# Editing a nanobody against a bacterial four-helix bundle

An aspartate near the N-terminus of this target, a bacterial four-helix bundle protein, is held by both its side chain and its backbone in the starting complex. Its partner is the CDR3 loop of a 122-residue nanobody.

Target sequence: MVTRFEDLVCWQEATSLAVEIYAVSRNGNFRQDFGFRDQLRRSAVSIASNIAEGKERETVPEFIRYLYIAKGSAGELKTQIIIAQQIGYVEQDCAKNLRQRVEKVSAMLGALIKTLKRK

Starting nanobody: QVQLQESGGGLVQAGGSLRLSCAASGNIFSDDAMGWYRQAPGKERELVAGIYGGGITYYADSVKGRFTISRDNAKNTVYLQMNSLKPEDTAVYYCAVTNDGLLSLSGSYAYWGQGTQVTVSS

In silico complex, binder last:
């Protein structure tokens, strides 16, 4: 087992995604819509945070539980990116890139869960 | 028990291409994560590219757009297609497999191959 959550590729990718969400939401229409910006940033940070929390738990079943919570946060973030595009806060190409990144992190988590559950 | 055998390394001019192969044998599952790492002289081993059991890939920033990882589950083989090679890509390349799906930057707790030398001349 990997000894530190920082060494995990999925944590690194989730953290990088959260950083990009902060960059995308720093300016423009997000400045006037504090509530939506806050929700977007919380969802993004929650992905990485739940990976880290799950890795710090003592058992594999607990780790899996937190990975599912992280996947839930990825679903929230994807939804918020779609909304952001539709209300004109994020350009179409930027939104497509962000959606693809969220989907990739979620798929990494799904693959990890499947391997951890292997029977 | 997992045994890994890398092949495909060699000497190539800058701008050229190589394809590395890693044949895995032993107790391997299609949902195991596999990765390519490299170690240049005087440097630490680094993850270059990884692939999860479901086919999701990861690439280090230094190789993104130039390298492609793929796997053939029927042959238990993972490949690294390396295009637009640069002298800085010169390293011993190692294949690794994880049983727990935890693809990691350091490669801790993975089974390793013996490595194959890639040398890119300017």
């Amino acid at each position: 087992m990997v000894t530190r959550f920082e060494d995990l590729v999925c944590w690194q990718e989730a953290t990088s995604l959260a950083v990009e969400i902060y960059a995308v939401s720093r300016n423009g229409n997000f400045r006037q819509d504090f509530g939506f910006r806050d929700q977007l940033r919380r969802s993004a940070v929650s992905i990485a945070s739940n990976i880290a929390e799950g890795k710090e738990r003592e058992t594999v079943p607990e780790f899996i539980r937190y990975l599912y919570i992280a996947k839930g946060s990825a679903g929230e973030l994807k939804t918020q990116i779609i909304i952001a595009q539709q209300i004109g806060y994020v350009e179409q190409d930027c939104a497509k890139n962000l959606r693809q990144r969220v989907e990739k992190v979620s798929a990494m988590l799904g693959a990890l869960i499947k391997t951890l559950k292997r029977k | 028990q997992v045994q890994l055998q890398e092949s495909g390394g060699g000497l190539v001019q800058a701008g050229g291409s190589l394809r590395l192969s890693c044949a895995a044998s032993g107790n391997i599952f299609s949902d195991d994560a596999m990765g390519w790492y490299r170690q240049a002289p005087g440097k630490e081993r680094e993850l270059v590219a990884g692939i999860y059991g479901g086919g999701i890939t990861y690439y280090a920033d230094s190789v993104k757009g130039r390298f492609t990882i793929s796997r053939d589950n029927a042959k238990n083989t993972v490949y690294l297609q390396m295009n637009s090679l640069k002298p800085e890509d010169t390293a011993v390349y190692y294949c690794a497999v994880t049983n727990d799906g935890l693809l990691s930057l350091s490669g801790s707790y993975a089974y390793w191959g013996q490595g194959t030398q890639v040398t890119v001349s300017s």

All structures and binding changes here are a computer model's predictions, not observations. Numbering runs sequentially along each chain, not by an antibody scheme. Each variant is built on the best design so far, the incumbent, and compared with it.

## T57K and L102V

What do a lysine in CDR2 and a shorter CDR3 side chain do? The binder's Thr57 hydrogen-bonds through its backbone to target Lys104, while Leu102 packs against target Val2, Leu8, Phe63 and Leu112.

Prediction: The variant underperforms in silico. Lys57 keeps the bond, but Val102 reaches only target Leu8 and Leu112, so it may be too short for this hydrophobic patch.

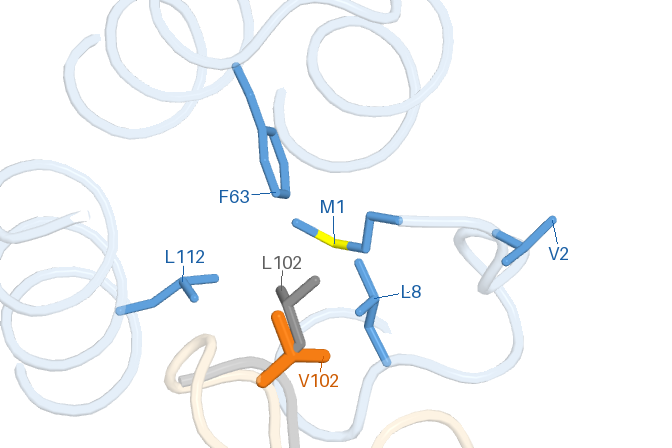
L102V near target Leu8, Phe63 and Leu112, with the old side chain gray, the new one orange and target residues blue. Throughout, dashed lines are the polar contacts of just the one model drawn; a bond that most other predictions lack is treated as absent in the text.

## T57E and S108R

Does charge matter at these positions? Binder Thr57 faces target Lys104, and Ser108 only grazes target Val2 and Asp7.

Prediction: Computed affinity is about the same, and the incumbent stays. Glu57 keeps the backbone bond, which needs no particular side chain, but forms no salt bridge. Arg108 finds no lasting partner.

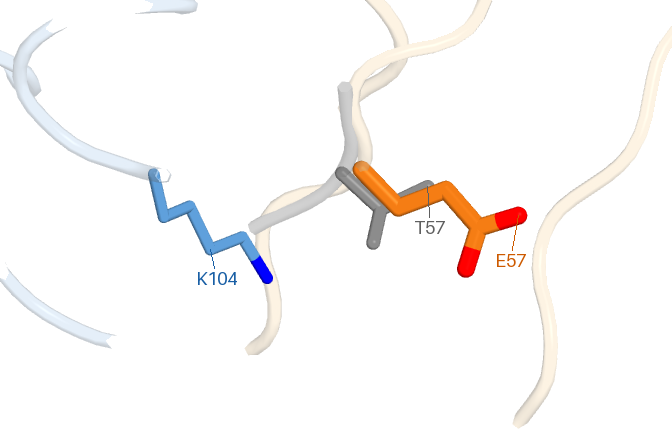
T57E beside target Lys104.

## Y52W and D100E

Is there room for larger side chains? Binder Tyr52 rests on target Met108 and Ala111, and Asp100 on target Met1.

Prediction: The modelled interface deteriorates sharply. Trp52 adds target Val9 and Glu100 pairs with target Lys119, but binder Leu103 loses its packing on Val9 and Asp31 its backbone bond to target Thr115. The added bulk may displace neighbouring contacts.

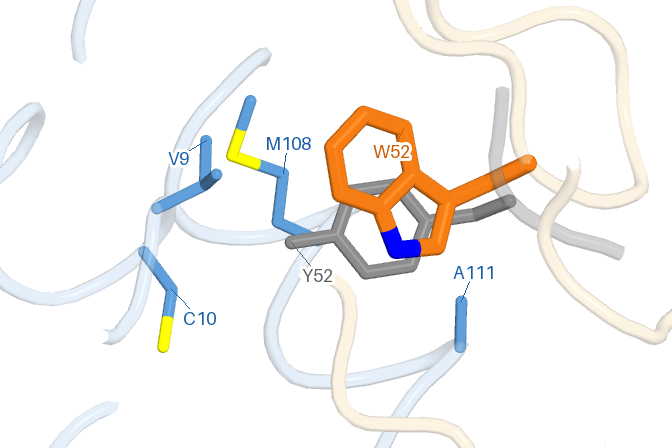
Y52W among target Val9, Met108 and Ala111.

## F29Y and Y58L

What happens when two aromatics change? Binder Phe29 lies against target Arg118, and Tyr58 against target Val9 and Glu13.

Prediction: This is a far poorer predicted binder. Tyr29 still meets Arg118, while Leu58 trades target Glu13 for Met108. Losing the broad, polar-tipped ring at 58 is a plausible cause, though neither edit is tested alone.

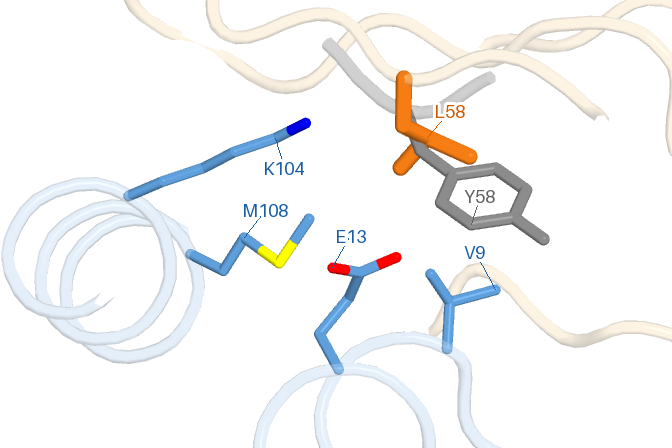
Y58L with target Val9, Glu13 and Met108.

## D100S and S108V

How do small, neutral residues fare in CDR3? Binder Asp100 touches target Met1, and Ser108 sits at the interface's edge.

Prediction: The pair is predicted to destabilize the complex. Ser100 merely brushes the target's last helix, Val108 takes over Met1, and binder Leu102 and Ser104 leave target Val2. These shifts offer no clear explanation.

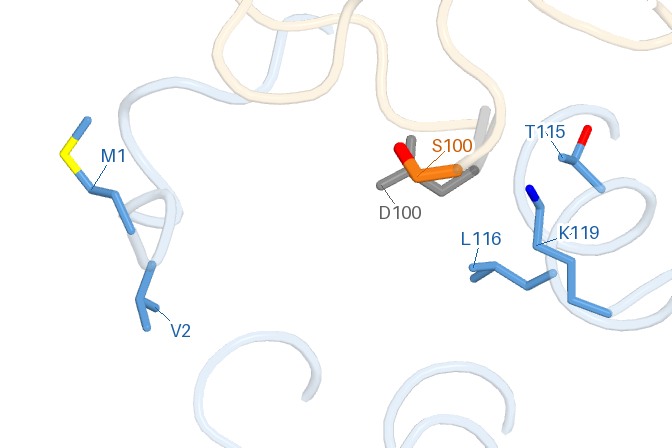
D100S near target Met1, Thr115 and Lys119.

## G54N and S104T

What do an added amide and methyl group change? Binder Gly54 has no steady contact, while Ser104 lies against target Val2 and Asp7.

Prediction: The modelled interface improves, making this the incumbent. Asn54 hydrogen-bonds to the backbone of target Ala107, and Thr104 keeps Asp7 but not Val2. The new bond may help anchor CDR2, though either edit could contribute.

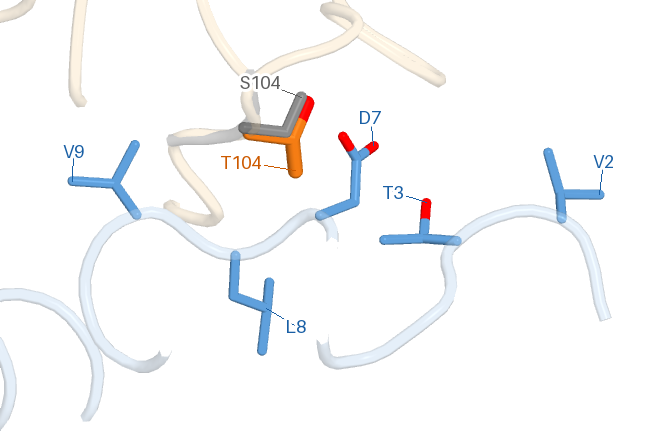
S104T near target Val2 and Asp7.

## D31Y, Y52L, L103I and S106R

Can all three loops change together? Binder Asp31 forms a salt bridge with target Arg118, and Tyr52 covers target Met108 and Ala111. Leu103 packs on target Val9 and bonds to its backbone, while Ser106 hydrogen-bonds to target Asp7.

Prediction: Predicted affinity is lower. Leu52 and Ile103 preserve their contacts, but Tyr31 cannot form the salt bridge. Arg106 makes one with Asp7, replacing serine's hydrogen bonds, and binder Leu105 also loses a bond to Asp7. The polar losses probably outweigh the gain.

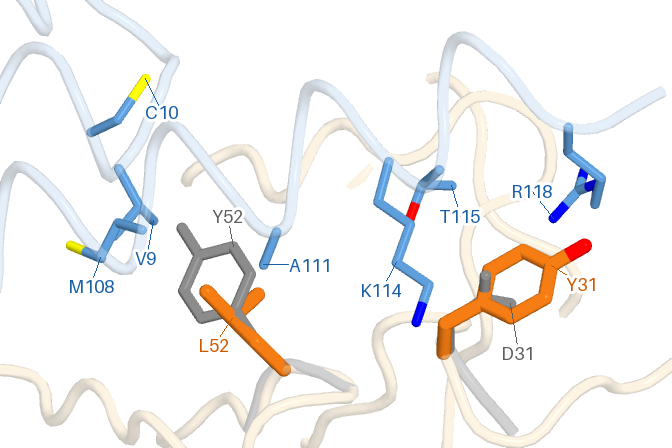
D31Y and Y52L with target Met108, Ala111, Thr115 and Arg118.

## I56V and L102M

Does reshaping two hydrophobic residues matter? Binder Ile56 packs against target Lys104, Ala107 and Met108, and Leu102 now against target Leu8, Phe63 and Leu112.

Prediction: The variant outperforms in silico and becomes the incumbent. Val56 keeps the same partners, while Met102 meets target Leu8 and Lys55. A long, flexible side chain may fit better here, though its effect is not isolated.

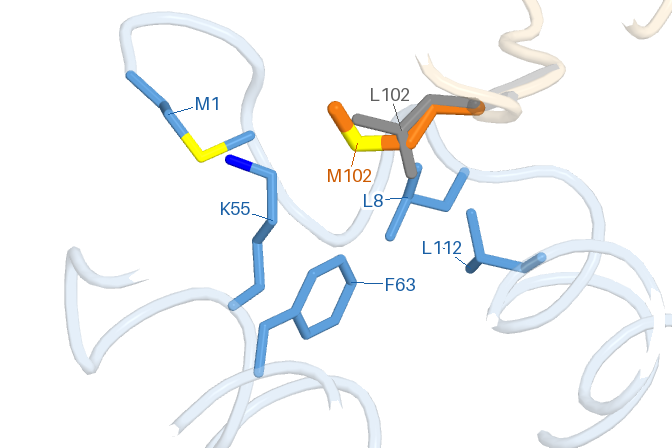
L102M among target Leu8, Lys55 and Phe63.

## Y52Q, D100P, L103F and S108R

How does the complex respond to four changes in chemistry? Binder Tyr52 covers target Met108 and Ala111, and Leu103 holds target Val9. Asp100 and Ser108 now make only glancing contact.

Prediction: The variant underperforms badly in silico. The model cannot place it reliably, so its contacts cannot be read. Proline may distort CDR3, or the lost ring at 52 or added ring at 103 may spoil the fit.

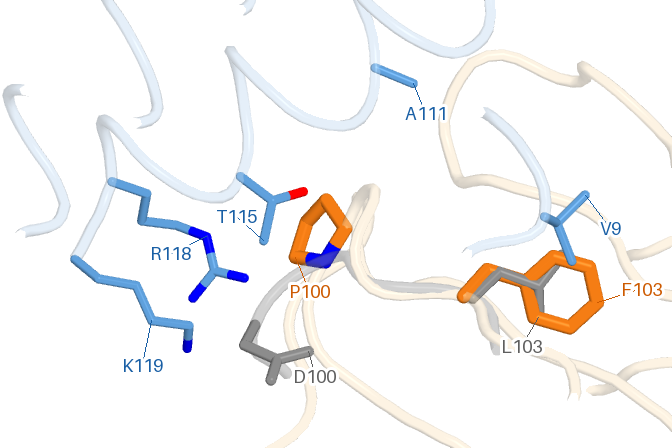
D100P and L103F, laid onto the earlier design's pose, near target Val9, Thr115 and Lys119.

## L103F and Y109W

Do bigger rings suit CDR3? Binder Leu103 sits on target Val9, and Tyr109 on target Val2.

Prediction: The result is a poorer predicted binder. Phe103 retains the Val9 contacts and Trp109 hydrogen-bonds to target Thr3, but binder Asp31 stops packing on target Arg118. The larger rings may shift the nanobody's seating.

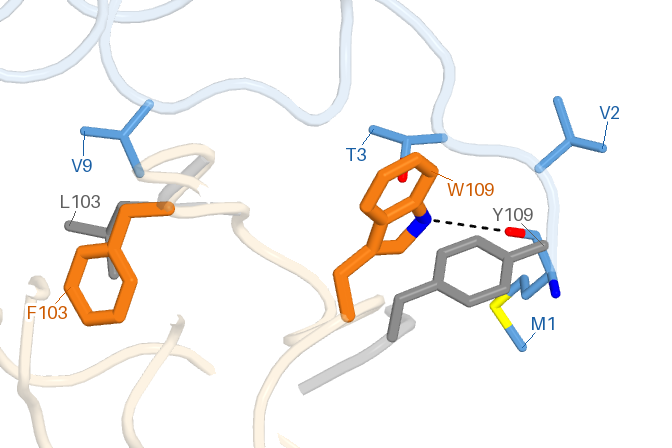
L103F and Y109W with target Val2, Thr3 and Val9.

## N99Q and S108A

How sensitive is the interface's rim? Binder Asn99 makes a backbone hydrogen bond to target Lys119, and Ser108 skims target Asp7.

Prediction: The variant roughly ties in silico and is not kept. Gln99 loses the bond and Ala108 stays peripheral, suggesting that neither position carries much weight.

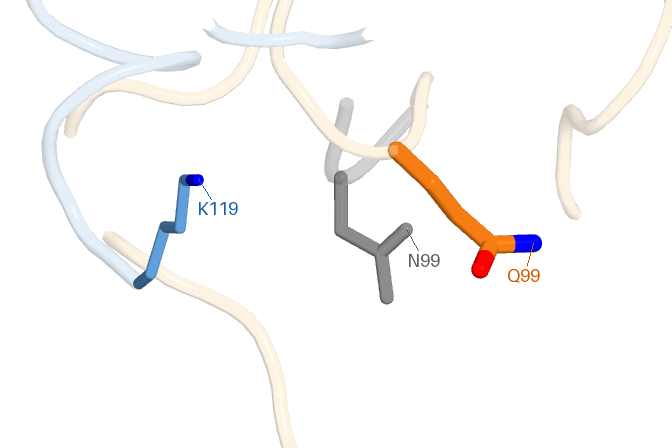
N99Q near target Lys119.

## T98L, L103I, S108A and Y109N

What comes of a broader CDR3 rewrite? Binder Thr98 has no stable target contact and Ser108 very little, while Leu103 holds target Val9 and Tyr109 touches target Val2.

Prediction: These edits are predicted to stabilize the complex, and all four enter the incumbent. Ile103 keeps the Val9 contacts, Asn109 meets target Met1, and binder Tyr58 gains target Met108. Leu98 and Ala108 contribute little contact. Isoleucine's branching may favor the loop's extended backbone, but no single edit can take the credit.

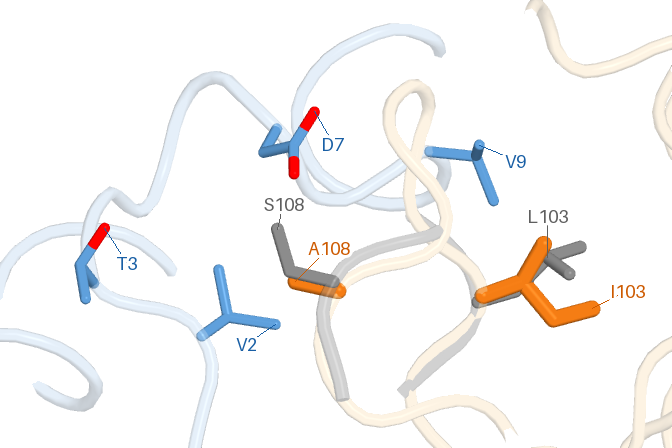
L103I and S108A near target Asp7 and Val9.

## I103F and T104L

Can the middle of CDR3 carry more bulk? Binder Ile103 lies on target Val9, and Thr104 on target Asp7.

Prediction: Modelled affinity is much lower. Phe103 still holds Val9 and Leu104 adds target Leu8, yet binder Asp31 loses its bond to target Thr115 and its packing on Arg118. Bulk here may lever CDR1 out of place.

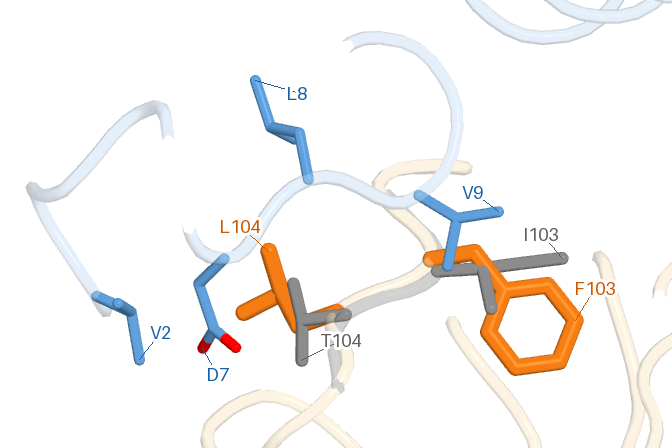
T104L and I103F with target Asp7, Leu8 and Val9.

## I103Y and S106H

What about polar rings? Binder Ile103 contacts target Val9, while Ser106 bonds to target Asp7 through both backbone and side chain.

Prediction: The modelled interface deteriorates greatly. Tyr103 keeps Val9, but His106 hardly reaches Asp7, and binder Leu105 loses a bond there too. Binder Asp31 also trades its Thr115 bond for a salt bridge with target Lys114. The weakened grip on Asp7 is a likely cause.

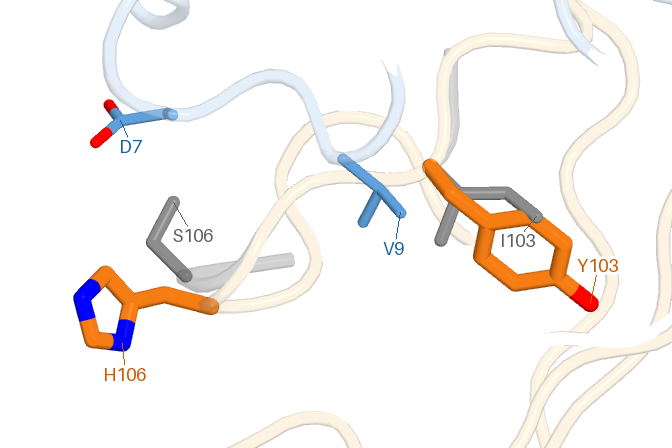
I103Y and S106H beside target Asp7 and Val9.

## I103P and L105I

How do more constrained residues behave here? Binder Ile103 and Leu105 pair backbone to backbone with target Val9 and Asp7 respectively, and Leu105 also packs on target Gln12.

Prediction: The edits are expected to destabilize the complex. Both positions keep their contacts, and only binder Tyr58's packing on target Glu13 disappears. Loop strain is possible, but the contacts say little.

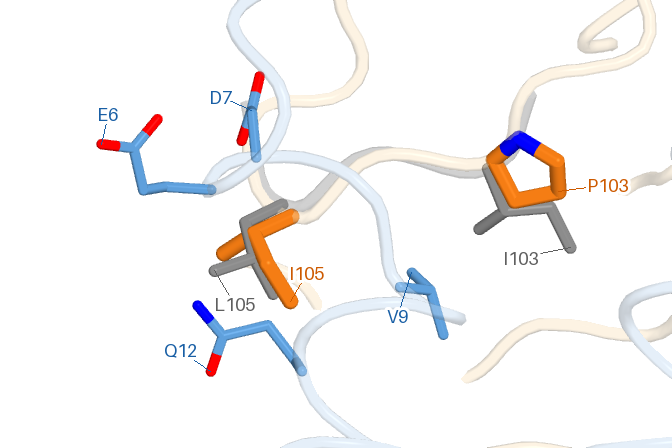
L105I and I103P along target Asp7, Val9 and Gln12.

## F29T and Y58E

Can polar residues stand in for aromatics? Binder Phe29 rests on target Arg118, and Tyr58 on target Val9, Glu13 and Met108.

Prediction: Computed affinity is lower. Thr29 loses Arg118, as does binder Asp32's salt bridge. Glu58 pairs with target Lys104 but sits close to the like-charged Glu13. Repulsion and the looser hold on Arg118 may both count.

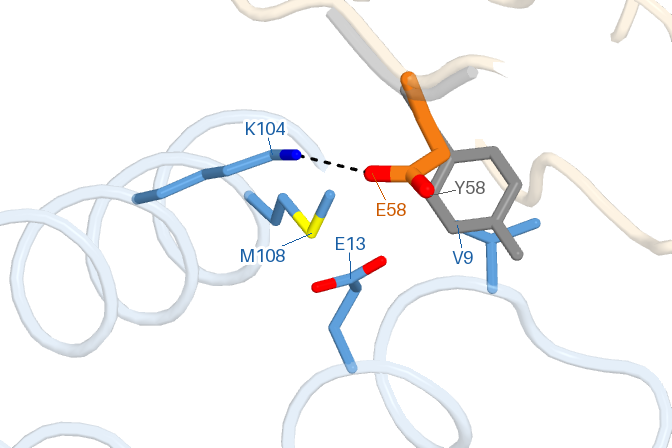
Y58E among target Val9, Glu13 and Lys104.

## What this target wants

The best design carries G54N, I56V, T98L, L102M, L103I, S104T, S108A and Y109N. It is a far better predicted binder than the start, with a confidently modelled interface.

Final nanobody: QVQLQESGGGLVQAGGSLRLSCAASGNIFSDDAMGWYRQAPGKERELVAGIYGNGVTYYADSVKGRFTISRDNAKNTVYLQMNSLKPEDTAVYYCAVLNDGMITLSGANAYWGQGTQVTVSS

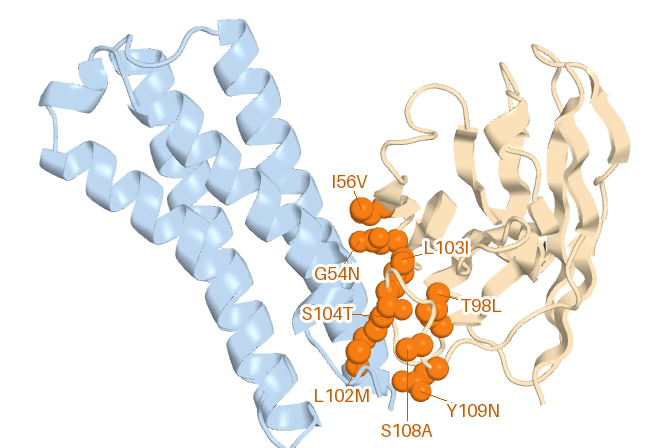
The final complex, with the target pale blue, the binder pale orange and changed side chains as orange spheres.

The predictions favor a CDR3 whose backbone pairs with target Asp7 and Val9. On the binder, that goes with isoleucine at 103, threonine at 104, leucine at 105 and a small hydrogen-bonding serine at 106. A long, flexible hydrophobic residue at 102 reaches target Leu8, Lys55 and Phe63.

In CDR2, they favor tyrosines at 52 and 58 over target Met108 and Val9, and an asparagine at 54 to bond with target Ala107. In CDR1, Phe29, Asp31 and Asp32 surround target Arg118 with a ring and negative charges.

Since edits always came in groups, the cautions are inferences. The predictions argue against rings or proline at binder position 103, large residues at 106, shortening 102, replacing either CDR2 tyrosine, and giving up the salt bridges to target Arg118.